The target is a DUF3368 domain-containing protein from Methylococcales, or possibly one domain of it. The binding site is a mixed patch of strands, loops and helix, with several hydrophobic side chains and some accessible backbone. The binder is a 120-residue nanobody, numbered sequentially along the chain rather than by an antibody scheme. Nothing here has been assayed, so every structure and every effect on binding is a model's prediction.

Target sequence: MAKTDHLLIVADAGPLIHLDELSALDVLSDYAAVLVPNAVWLEVQQHRPQALLQINVKLIRQATPIVSDRVKAMAVLYTLHHGEREALELCLTHPLIC

Starting nanobody: QVQLQESGGGLVQAGGSLRLSCAASGSIAGANVVGWYRQAPGKQRELVAHSYSDGTLKYADSVKGRFTISRDNAKNTVYLQMNSLKPEDTAVYYCNALFIDPYLDVSDYWGQGTQVTVSS

Here is the predicted structure of the unmutated complex.
């Protein structure tokens, strides 16, 4: 089992596009996979399709918008404190902050 | 539970070709990512090729244009076609399959590896 088997859920295209523009997308390689909602995937594909081809990061296209339900599940599974829950909610409800 | 077994490795002259196979004991059709890694003596294991369930294929720059990953879901087998082999390709090659269940749990399966040796 890999040491870093946590998942990252990306709520906005900006972080993926900007990290690839900086040649730094591989900072996400410590996650087992990076889940990308379909709407975010399509936006990255239109703006910077080469980001989706980076070998060092496992970008998994999500066919449905399960981010909100998965965030609730992650909060329970990882015993997130209230400040951490607020930060996560802000990231999901205000994608530009992320 | 999925078990992965590689085959097809061996000794080959530079410029030659090999086809690696990875047989799975269970279905790989549901795997989010299947792929190949390699590890040369004294080096860290590195990514070679990934095949994603959405049809996306990704290759390391060092093998792009020479290696082709494919899968046959009916046979539960992943392949790596390696052409124009170089001594630098000498390594143990590992098959990998990653599954993410609806509860976001990751199951990451690895084969035992097959040796590929490319002589100059």
């Amino acid at each position: 089992m890999a040491k870093t088997d946590h998942l990252l859920i990306v709520a906005d295209a900006g972080p993926l596009i900007h990290l690839d523009e900086l040649s730094a997308l591989d900072v996400l390689s410590d996650y087992a996979a990076v889940l990308v909602p379909n709407a975010v995937w399509l936006e990255v594909q239109q703006h910077r399709p080469q980001a989706l081809l980076q070998i060092n990061v496992k970008l998994i296209r999500q066919a449905t918008p399960i981010v909100s339900d998965r965030v609730k599940a992650m909060a329970v599974l990882y015993t997130l404190h209230h400040g951490e829950r607020e930060a996560l909610e802000l990231c999901l409800t205000h994608p530009l902050i992320c | 539970q999925v078990q992965l077994q590689e085959s097809g490795g061996g000794l080959v002259q530079a410029g030659g070709s090999l086809r690696l196979s990875c047989a799975a004991s269970g279905s790989i059709a549901g795997a989010n990512v299947v792929g190949w890694y390699r590890q040369a003596p004294g080096k860290q294991r590195e990514l070679v090729a990934h095949s994603y369930s959405d049809g996306t294929l990704k290759y390391a720059d060092s093998v792009k244009g020479r290696f082709t990953i494919s899968r046959d879901n009916a046979k539960n087998t992943v392949y790596l076609q390696m052409n124009s082999l170089k001594p630098e390709d000498t390594a143990v090659y590992y098959c990998n399959a990653l599954f993410i269940d609806p509860y976001l749990d990751v199951s990451d399966y690895w084969g035992q590896g097959t040796q590929v040796t490319v002589s100059s």

In the starting model, the nanobody's K58, in CDR2, hydrogen-bonds to the backbone of target L52, Q54 and V57 and rests against target L53, Q54 and I55. Framework L47 also meets target I55. The target has its own K58, contacted by nanobody H50, Y52 and L98, with Y52 also reaching target I60. In CDR3, I100, L104 and V106 gather around target L7.

Mutations are always in the nanobody. Each variant is built on and compared with the reference, meaning the best design so far.

## Variant 1: K58L+I100F

K58L+I100F ranks worse than the starting design. Leucine cannot make the hydrogen bonds that nanobody K58 donates to the target backbone, and phenylalanine brings a bulky ring where I100 meets target L7. The variant cannot be docked reliably, so its contacts are unknown. The missing hydrogen bonds are a plausible cause, but either mutation could be responsible.

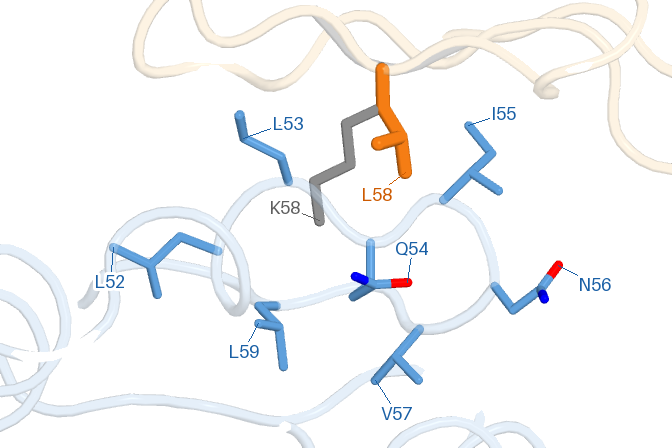
K58L overlaid on the reference pose near target L52, Q54, I55 and V57, with the old side chain gray, the new one orange and target residues blue. In every panel, a dashed line is a polar contact in that particular model; a bond that most other predictions lack is treated as absent in the text.

## Variant 2: L57N

L57N is predicted to be tolerated, with no real change in rank. This CDR2 leucine only grazes target L53, and asparagine makes no consistent contact, so there seems to be little hydrophobic burial to lose. Nanobody L98 picks up target A32, but the reference stays.

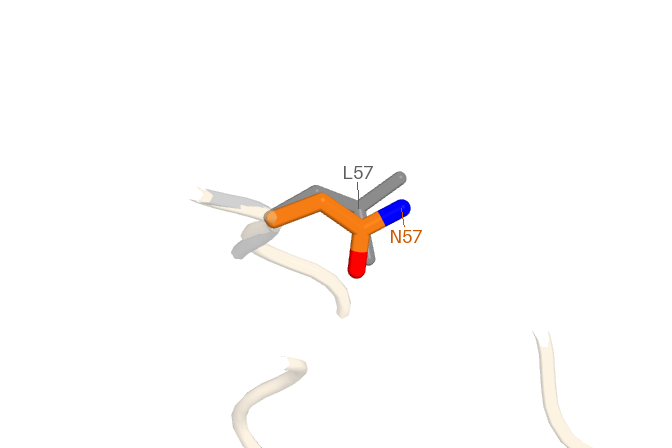
L57N, with the old binder overlaid on the new pose and no target residue near enough to draw.

## Variant 3: L104G

With L104G, the design ranks about level with the reference. The leucine lies against target L7 and L35, whereas glycine just brushes target L7 and I97. Meanwhile, nanobody V33 gains contact with target I60. The leucine's packing is apparently dispensable or compensated for, and the mutation is not kept.

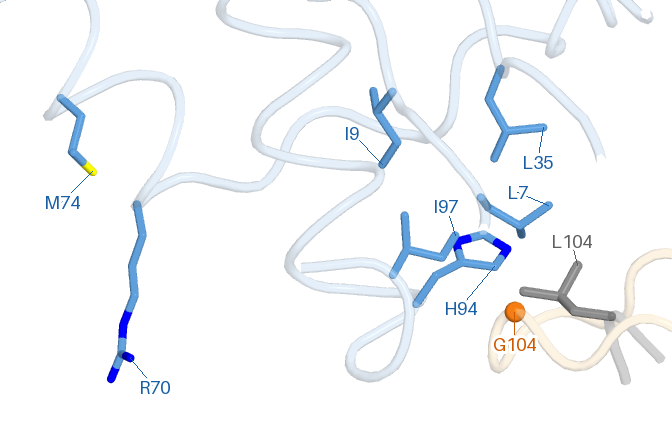
L104G among target L7, L35, H94 and I97.

## Variant 4: Y59P

Y59P is also predicted to be tolerated, without being an improvement. Tyrosine and proline both sit at the fringe of target I55, suggesting that the aromatic ring adds little to the interface. New contacts from nanobody V33 to target I60 and from L98 to target A32 are not enough to displace the reference.

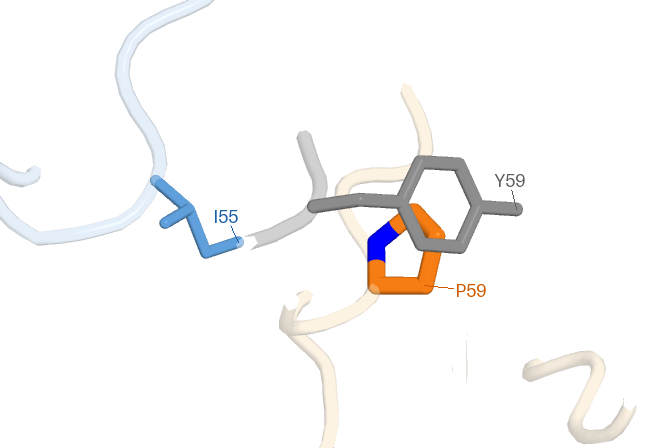
Y59P beside target I55.

## Variant 5: H50Y+I100L

H50Y+I100L is predicted to weaken binding. In the reference, H50 lies against target K58 and I100 against target L7, and the variant has no dependable binding mode to compare with that. Tyrosine may crowd the target lysine, or leucine's different branching may fit poorly beside target L7.

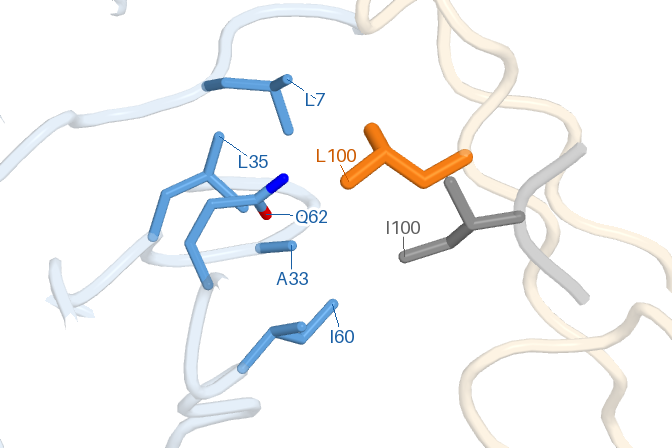
I100L with target L7, A33, L35 and I60.

## Variant 6: D108V

The single mutation D108V ranks worse. The aspartate has no persistent contact with the target, yet the model can no longer place the nanobody with confidence. Contacts don't explain this, though an effect on the shape of CDR3 is possible.

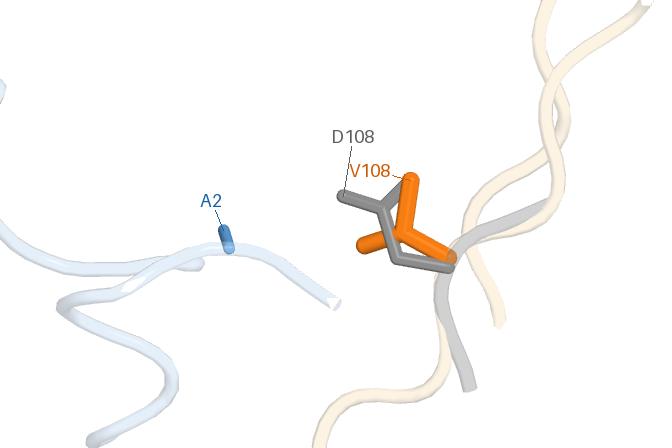
D108V overlaid on the reference pose, with target A2.

## Variant 7: G55D+V106P

G55D+V106P is predicted to be damaging. Nanobody G55 is off the interface, while V106 sits against target L7 and A32, and the variant's placement is uncertain. Replacing glycine and introducing proline both restrict the backbone, so either CDR2 or CDR3 could be distorted.

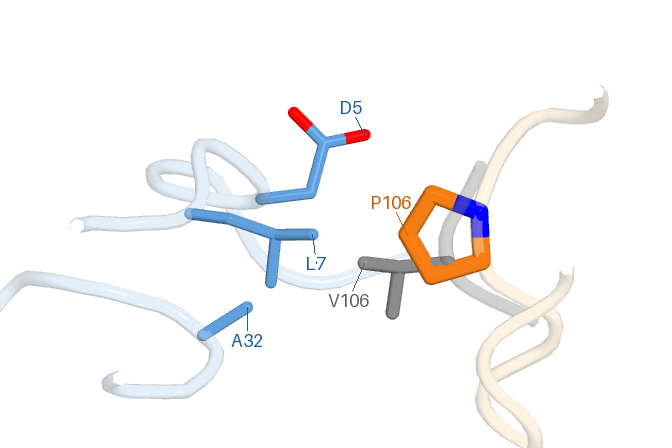
V106P overlaid on the reference pose beside target D5, L7 and A32.

## Variant 8: L57Q+N96T

L57Q+N96T ranks below the reference. The original residues make only glancing contacts, L57 with target L53 and N96 with target K58, and no trustworthy complex emerges for the variant. Since position 57 accepts the similar asparagine, suspicion falls more on N96T, although it is not tested alone.

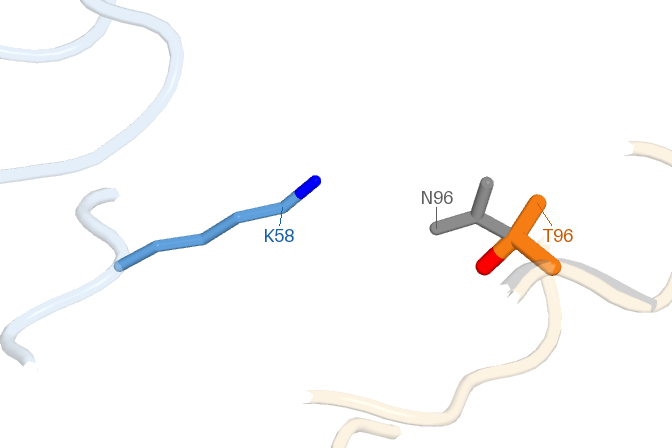
N96T overlaid on the reference pose near target K58.

## Variant 9: D54N+T56S

For D54N+T56S, the prediction is weaker binding. Nanobody D54 lightly touches target W41 and R61, and T56 skims target W41, L52 and L53. Removing a charge near an arginine or a methyl group near hydrophobic residues could matter, but with such faint contacts and an unresolved variant pose, the cause remains open.

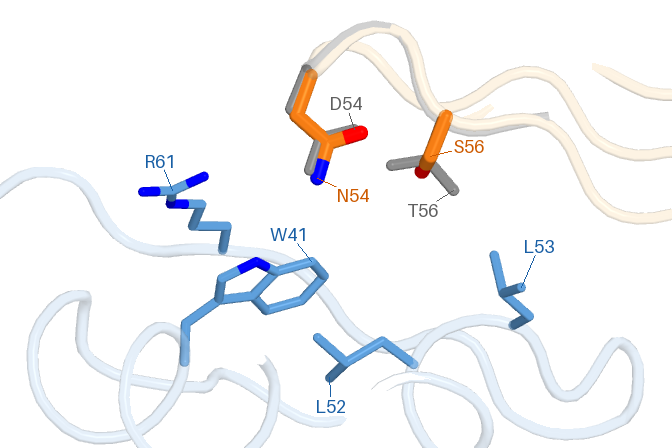
D54N+T56S overlaid on the reference pose with target W41, L52, L53 and R61.

## Variant 10: T56W+K58E

T56W+K58E ranks worse. Tryptophan adds considerable bulk where T56 skims the target, and the complex becomes too uncertain to read. Nanobody K58 presumably donates its hydrogen bonds to backbone carbonyls around the end of a target helix, a setting that suits a positive charge. Glutamate would face those oxygens with a negative one, although the tryptophan may share the blame.

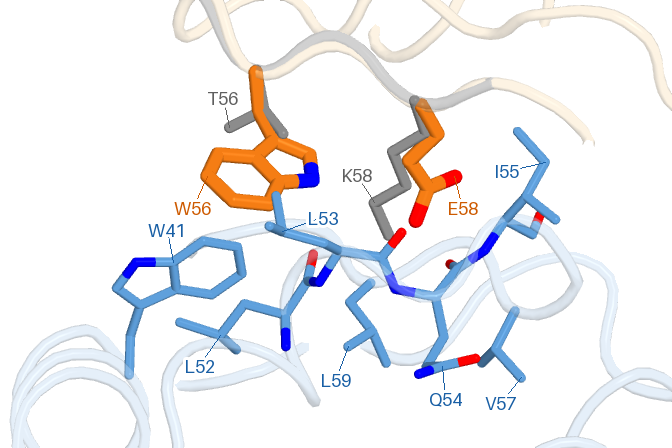
T56W+K58E overlaid on the reference pose near target W41, L52, Q54 and V57.

## Variant 11: L98F

L98F ranks far better. Leucine at this CDR3 position contacts target K58, and phenylalanine keeps that contact while extending to target A32 and A33. The small alanines plausibly leave room for a flat ring, which can also lie along the hydrocarbon part of the lysine. Nanobody V106 loses its contact with target A32, evidently an affordable trade. This gain belongs to one mutation, and the L98F design becomes the reference.

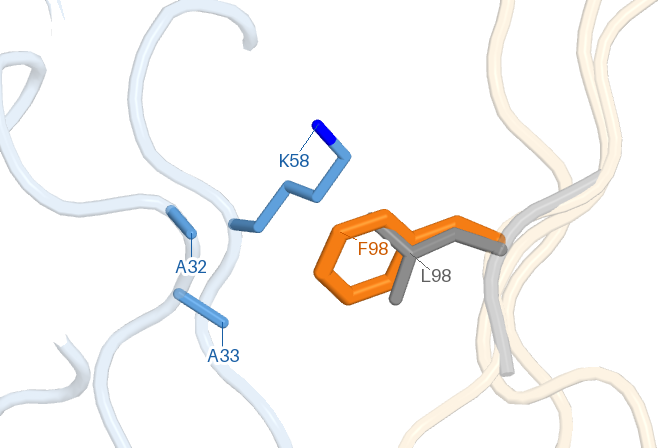
L98F beside target A32, A33 and K58, with the old binder overlaid on the new pose.

## Variant 12: S53I

S53I is predicted to be tolerated and leaves the ranking essentially unchanged. Neither serine nor isoleucine engages the target from this CDR2 position, so the added hydrophobic surface seems to have nothing to cover. The serine stays.

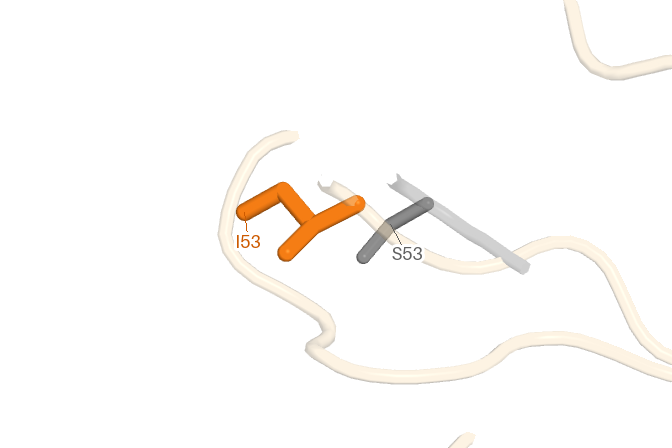
S53I, with no target residue close enough to be shown.

## Variant 13: K58Y+I100N

K58Y+I100N is predicted to weaken binding greatly, and the model finds no convincing placement. Tyrosine is unlikely to reproduce the lysine's hydrogen bonds to the target backbone. Asparagine puts a polar group where I100, in the current reference, touches target L7 and I60. Every variant that changes either position ranks worse, though always with a second mutation present.

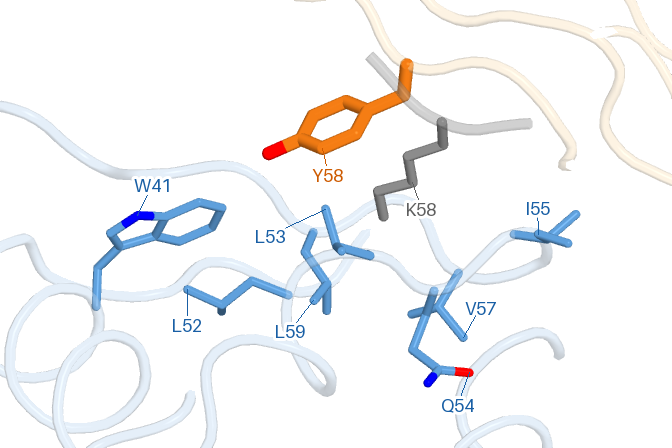
K58Y with target L52, L53, Q54, I55 and V57.

## Variant 14: F98S+P102Y

F98S+P102Y ranks far worse and has no reliable pose. Serine is too small to span target A32, A33 and K58 as F98 does, which fits the benefit of going from leucine to phenylalanine. P102 only grazes target H94, but replacing it could also loosen CDR3.

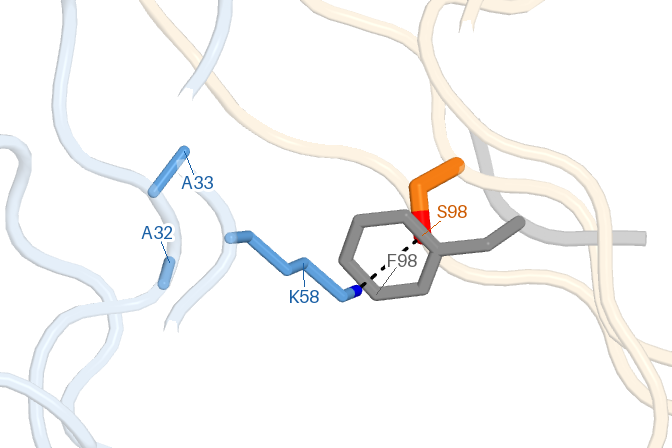
F98S next to target A32, A33 and K58.

## Variant 15: N32D+L104A

N32D+L104A ranks about the same as the reference. In CDR1, N32's contact with target I60 fades to a light touch with aspartate. L104, here lying against target L35, H94 and I97, gives way to an alanine that merely brushes target L96. Again the large side chain at 104 looks unnecessary. Neither mutation is carried forward.

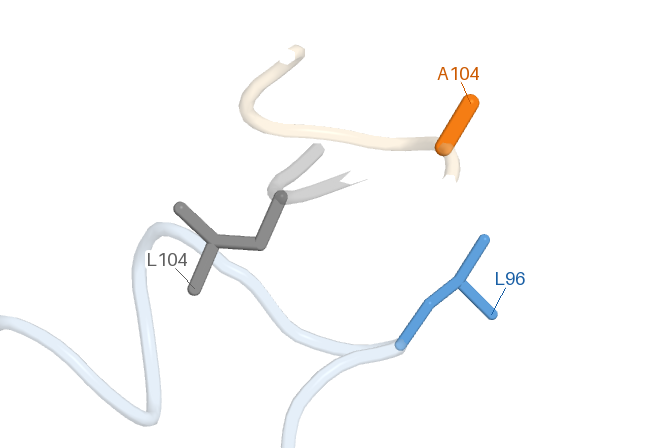
L104A near target L96, with the old binder overlaid on the new pose.

## Variant 16: V33I+L104Q

V33I+L104Q is predicted to be very damaging. V33 sits at the edge of target K58 and I60, L104 meets target L35, H94 and I97, and the variant cannot be positioned with confidence. Because glycine and alanine are accepted at 104, losing the leucine is an unlikely explanation. A long polar glutamine may suit these mostly hydrophobic surroundings poorly, or isoleucine may overfill position 33.

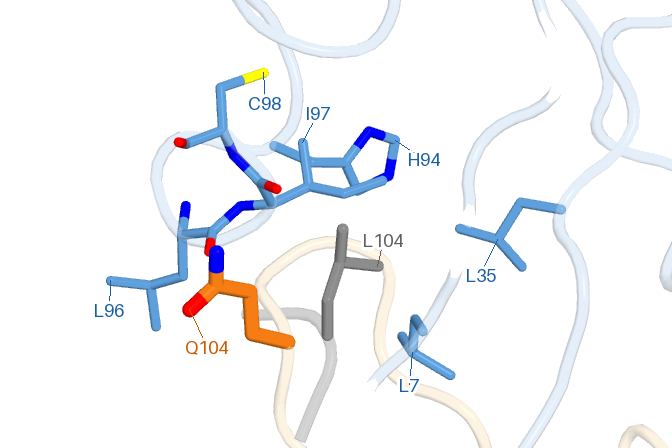
L104Q overlaid on the reference pose among target L7, L35, H94, L96 and I97.

## Variant 17: N32P+D105K

N32P+D105K is predicted to strengthen binding. Proline keeps the contact with target I60, while position 105 stays off the interface with either charge. Nanobody V33 and F98 now also meet target I60 as Y52 lets go of it, and D54 settles against target W41. A rigid, nonpolar proline may help organize the cluster around that isoleucine, but the charge reversal could contribute too. Both mutations enter the reference.

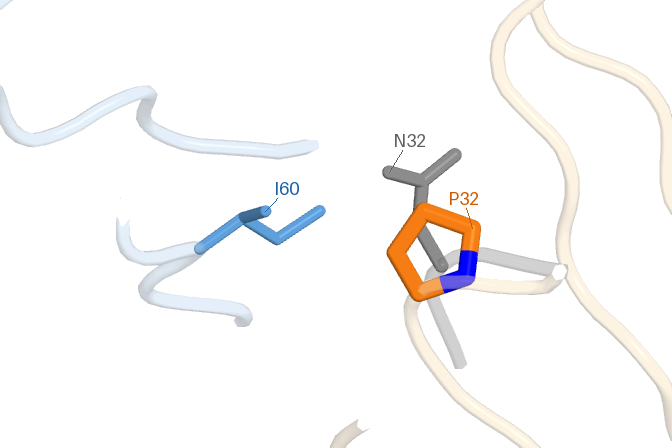
N32P beside target I60.

## Variant 18: Y59A+L104G

Y59A+L104G ranks better and becomes the reference. Alanine, like tyrosine, is only marginally in contact with target I55. Glycine trades the leucine's packing against target L7 for light touches on target L7, H94, L96 and I97. Next door, nanobody Y103 now lies against target L96 and forms a backbone-to-backbone hydrogen bond with it. V106 gains target D5, while D54 loses target W41.

Glycine may let CDR3 settle closer to the target. However, L104G alone makes no difference in the starting design, so the gain may depend on Y59A or on the mutations kept since then.

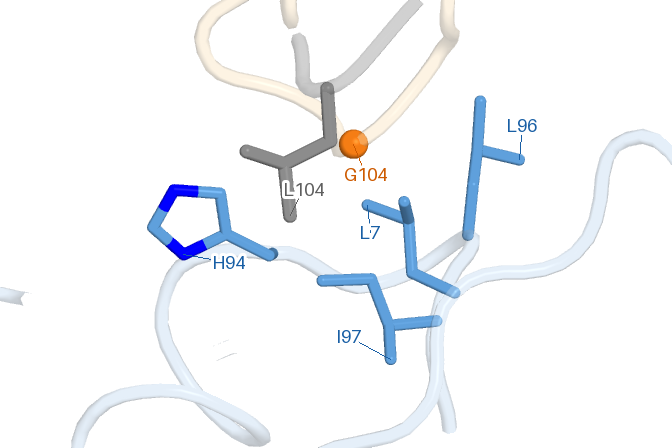
L104G with target L7, H94, L96 and I97.

## The resulting design

The best design overall is N32P+Y59A+L98F+L104G+D105K. It ranks far better than the start, although its predicted interface is only moderately confident.

Final nanobody: QVQLQESGGGLVQAGGSLRLSCAASGSIAGAPVVGWYRQAPGKQRELVAHSYSDGTLKAADSVKGRFTISRDNAKNTVYLQMNSLKPEDTAVYYCNAFFIDPYGKVSDYWGQGTQVTVSS

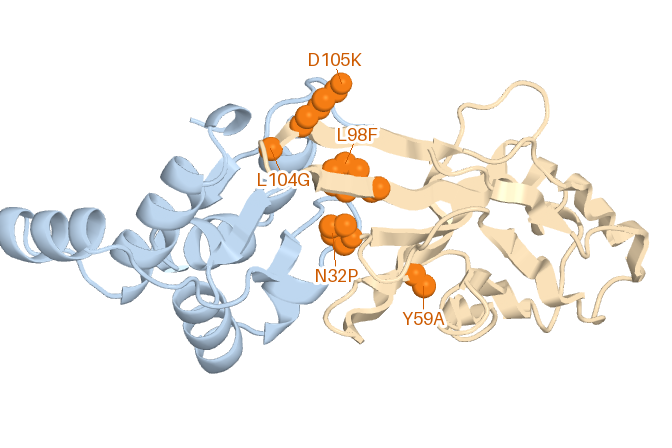
The whole final complex, with the target pale blue, the nanobody pale orange and the side chains that differ from the start as orange spheres.

## What this target wants

The predictions most clearly favor a large hydrophobic ring at nanobody position 98, where phenylalanine ends up covering target A32, A33, K58 and I60. Around it, compact nonpolar P32 and V33 meet target I60, while H50 and Y52 flank target K58. The predictions also support keeping lysine at nanobody position 58 to hydrogen-bond with the backbone of target L52, Q54 and V57, with L47 alongside on target I55.

In CDR3, the favored arrangement has branched hydrophobic I100 and V106 against target L7, and Y103 against target P95 and L96, with a backbone hydrogen bond to the latter. Position 104 can be small, and is glycine in the best design. Positions 53, 57 and 59 appear to contribute little directly.

The predictions argue against replacing nanobody K58 or I100, shrinking F98, or putting proline at 106 or glutamine at 104, though all of these warnings come from paired mutations. Residues with little or no contact also deserve care: D108V alone is predicted to be damaging, as is the mild-looking D54N+T56S, and the best design keeps D54 against target R61.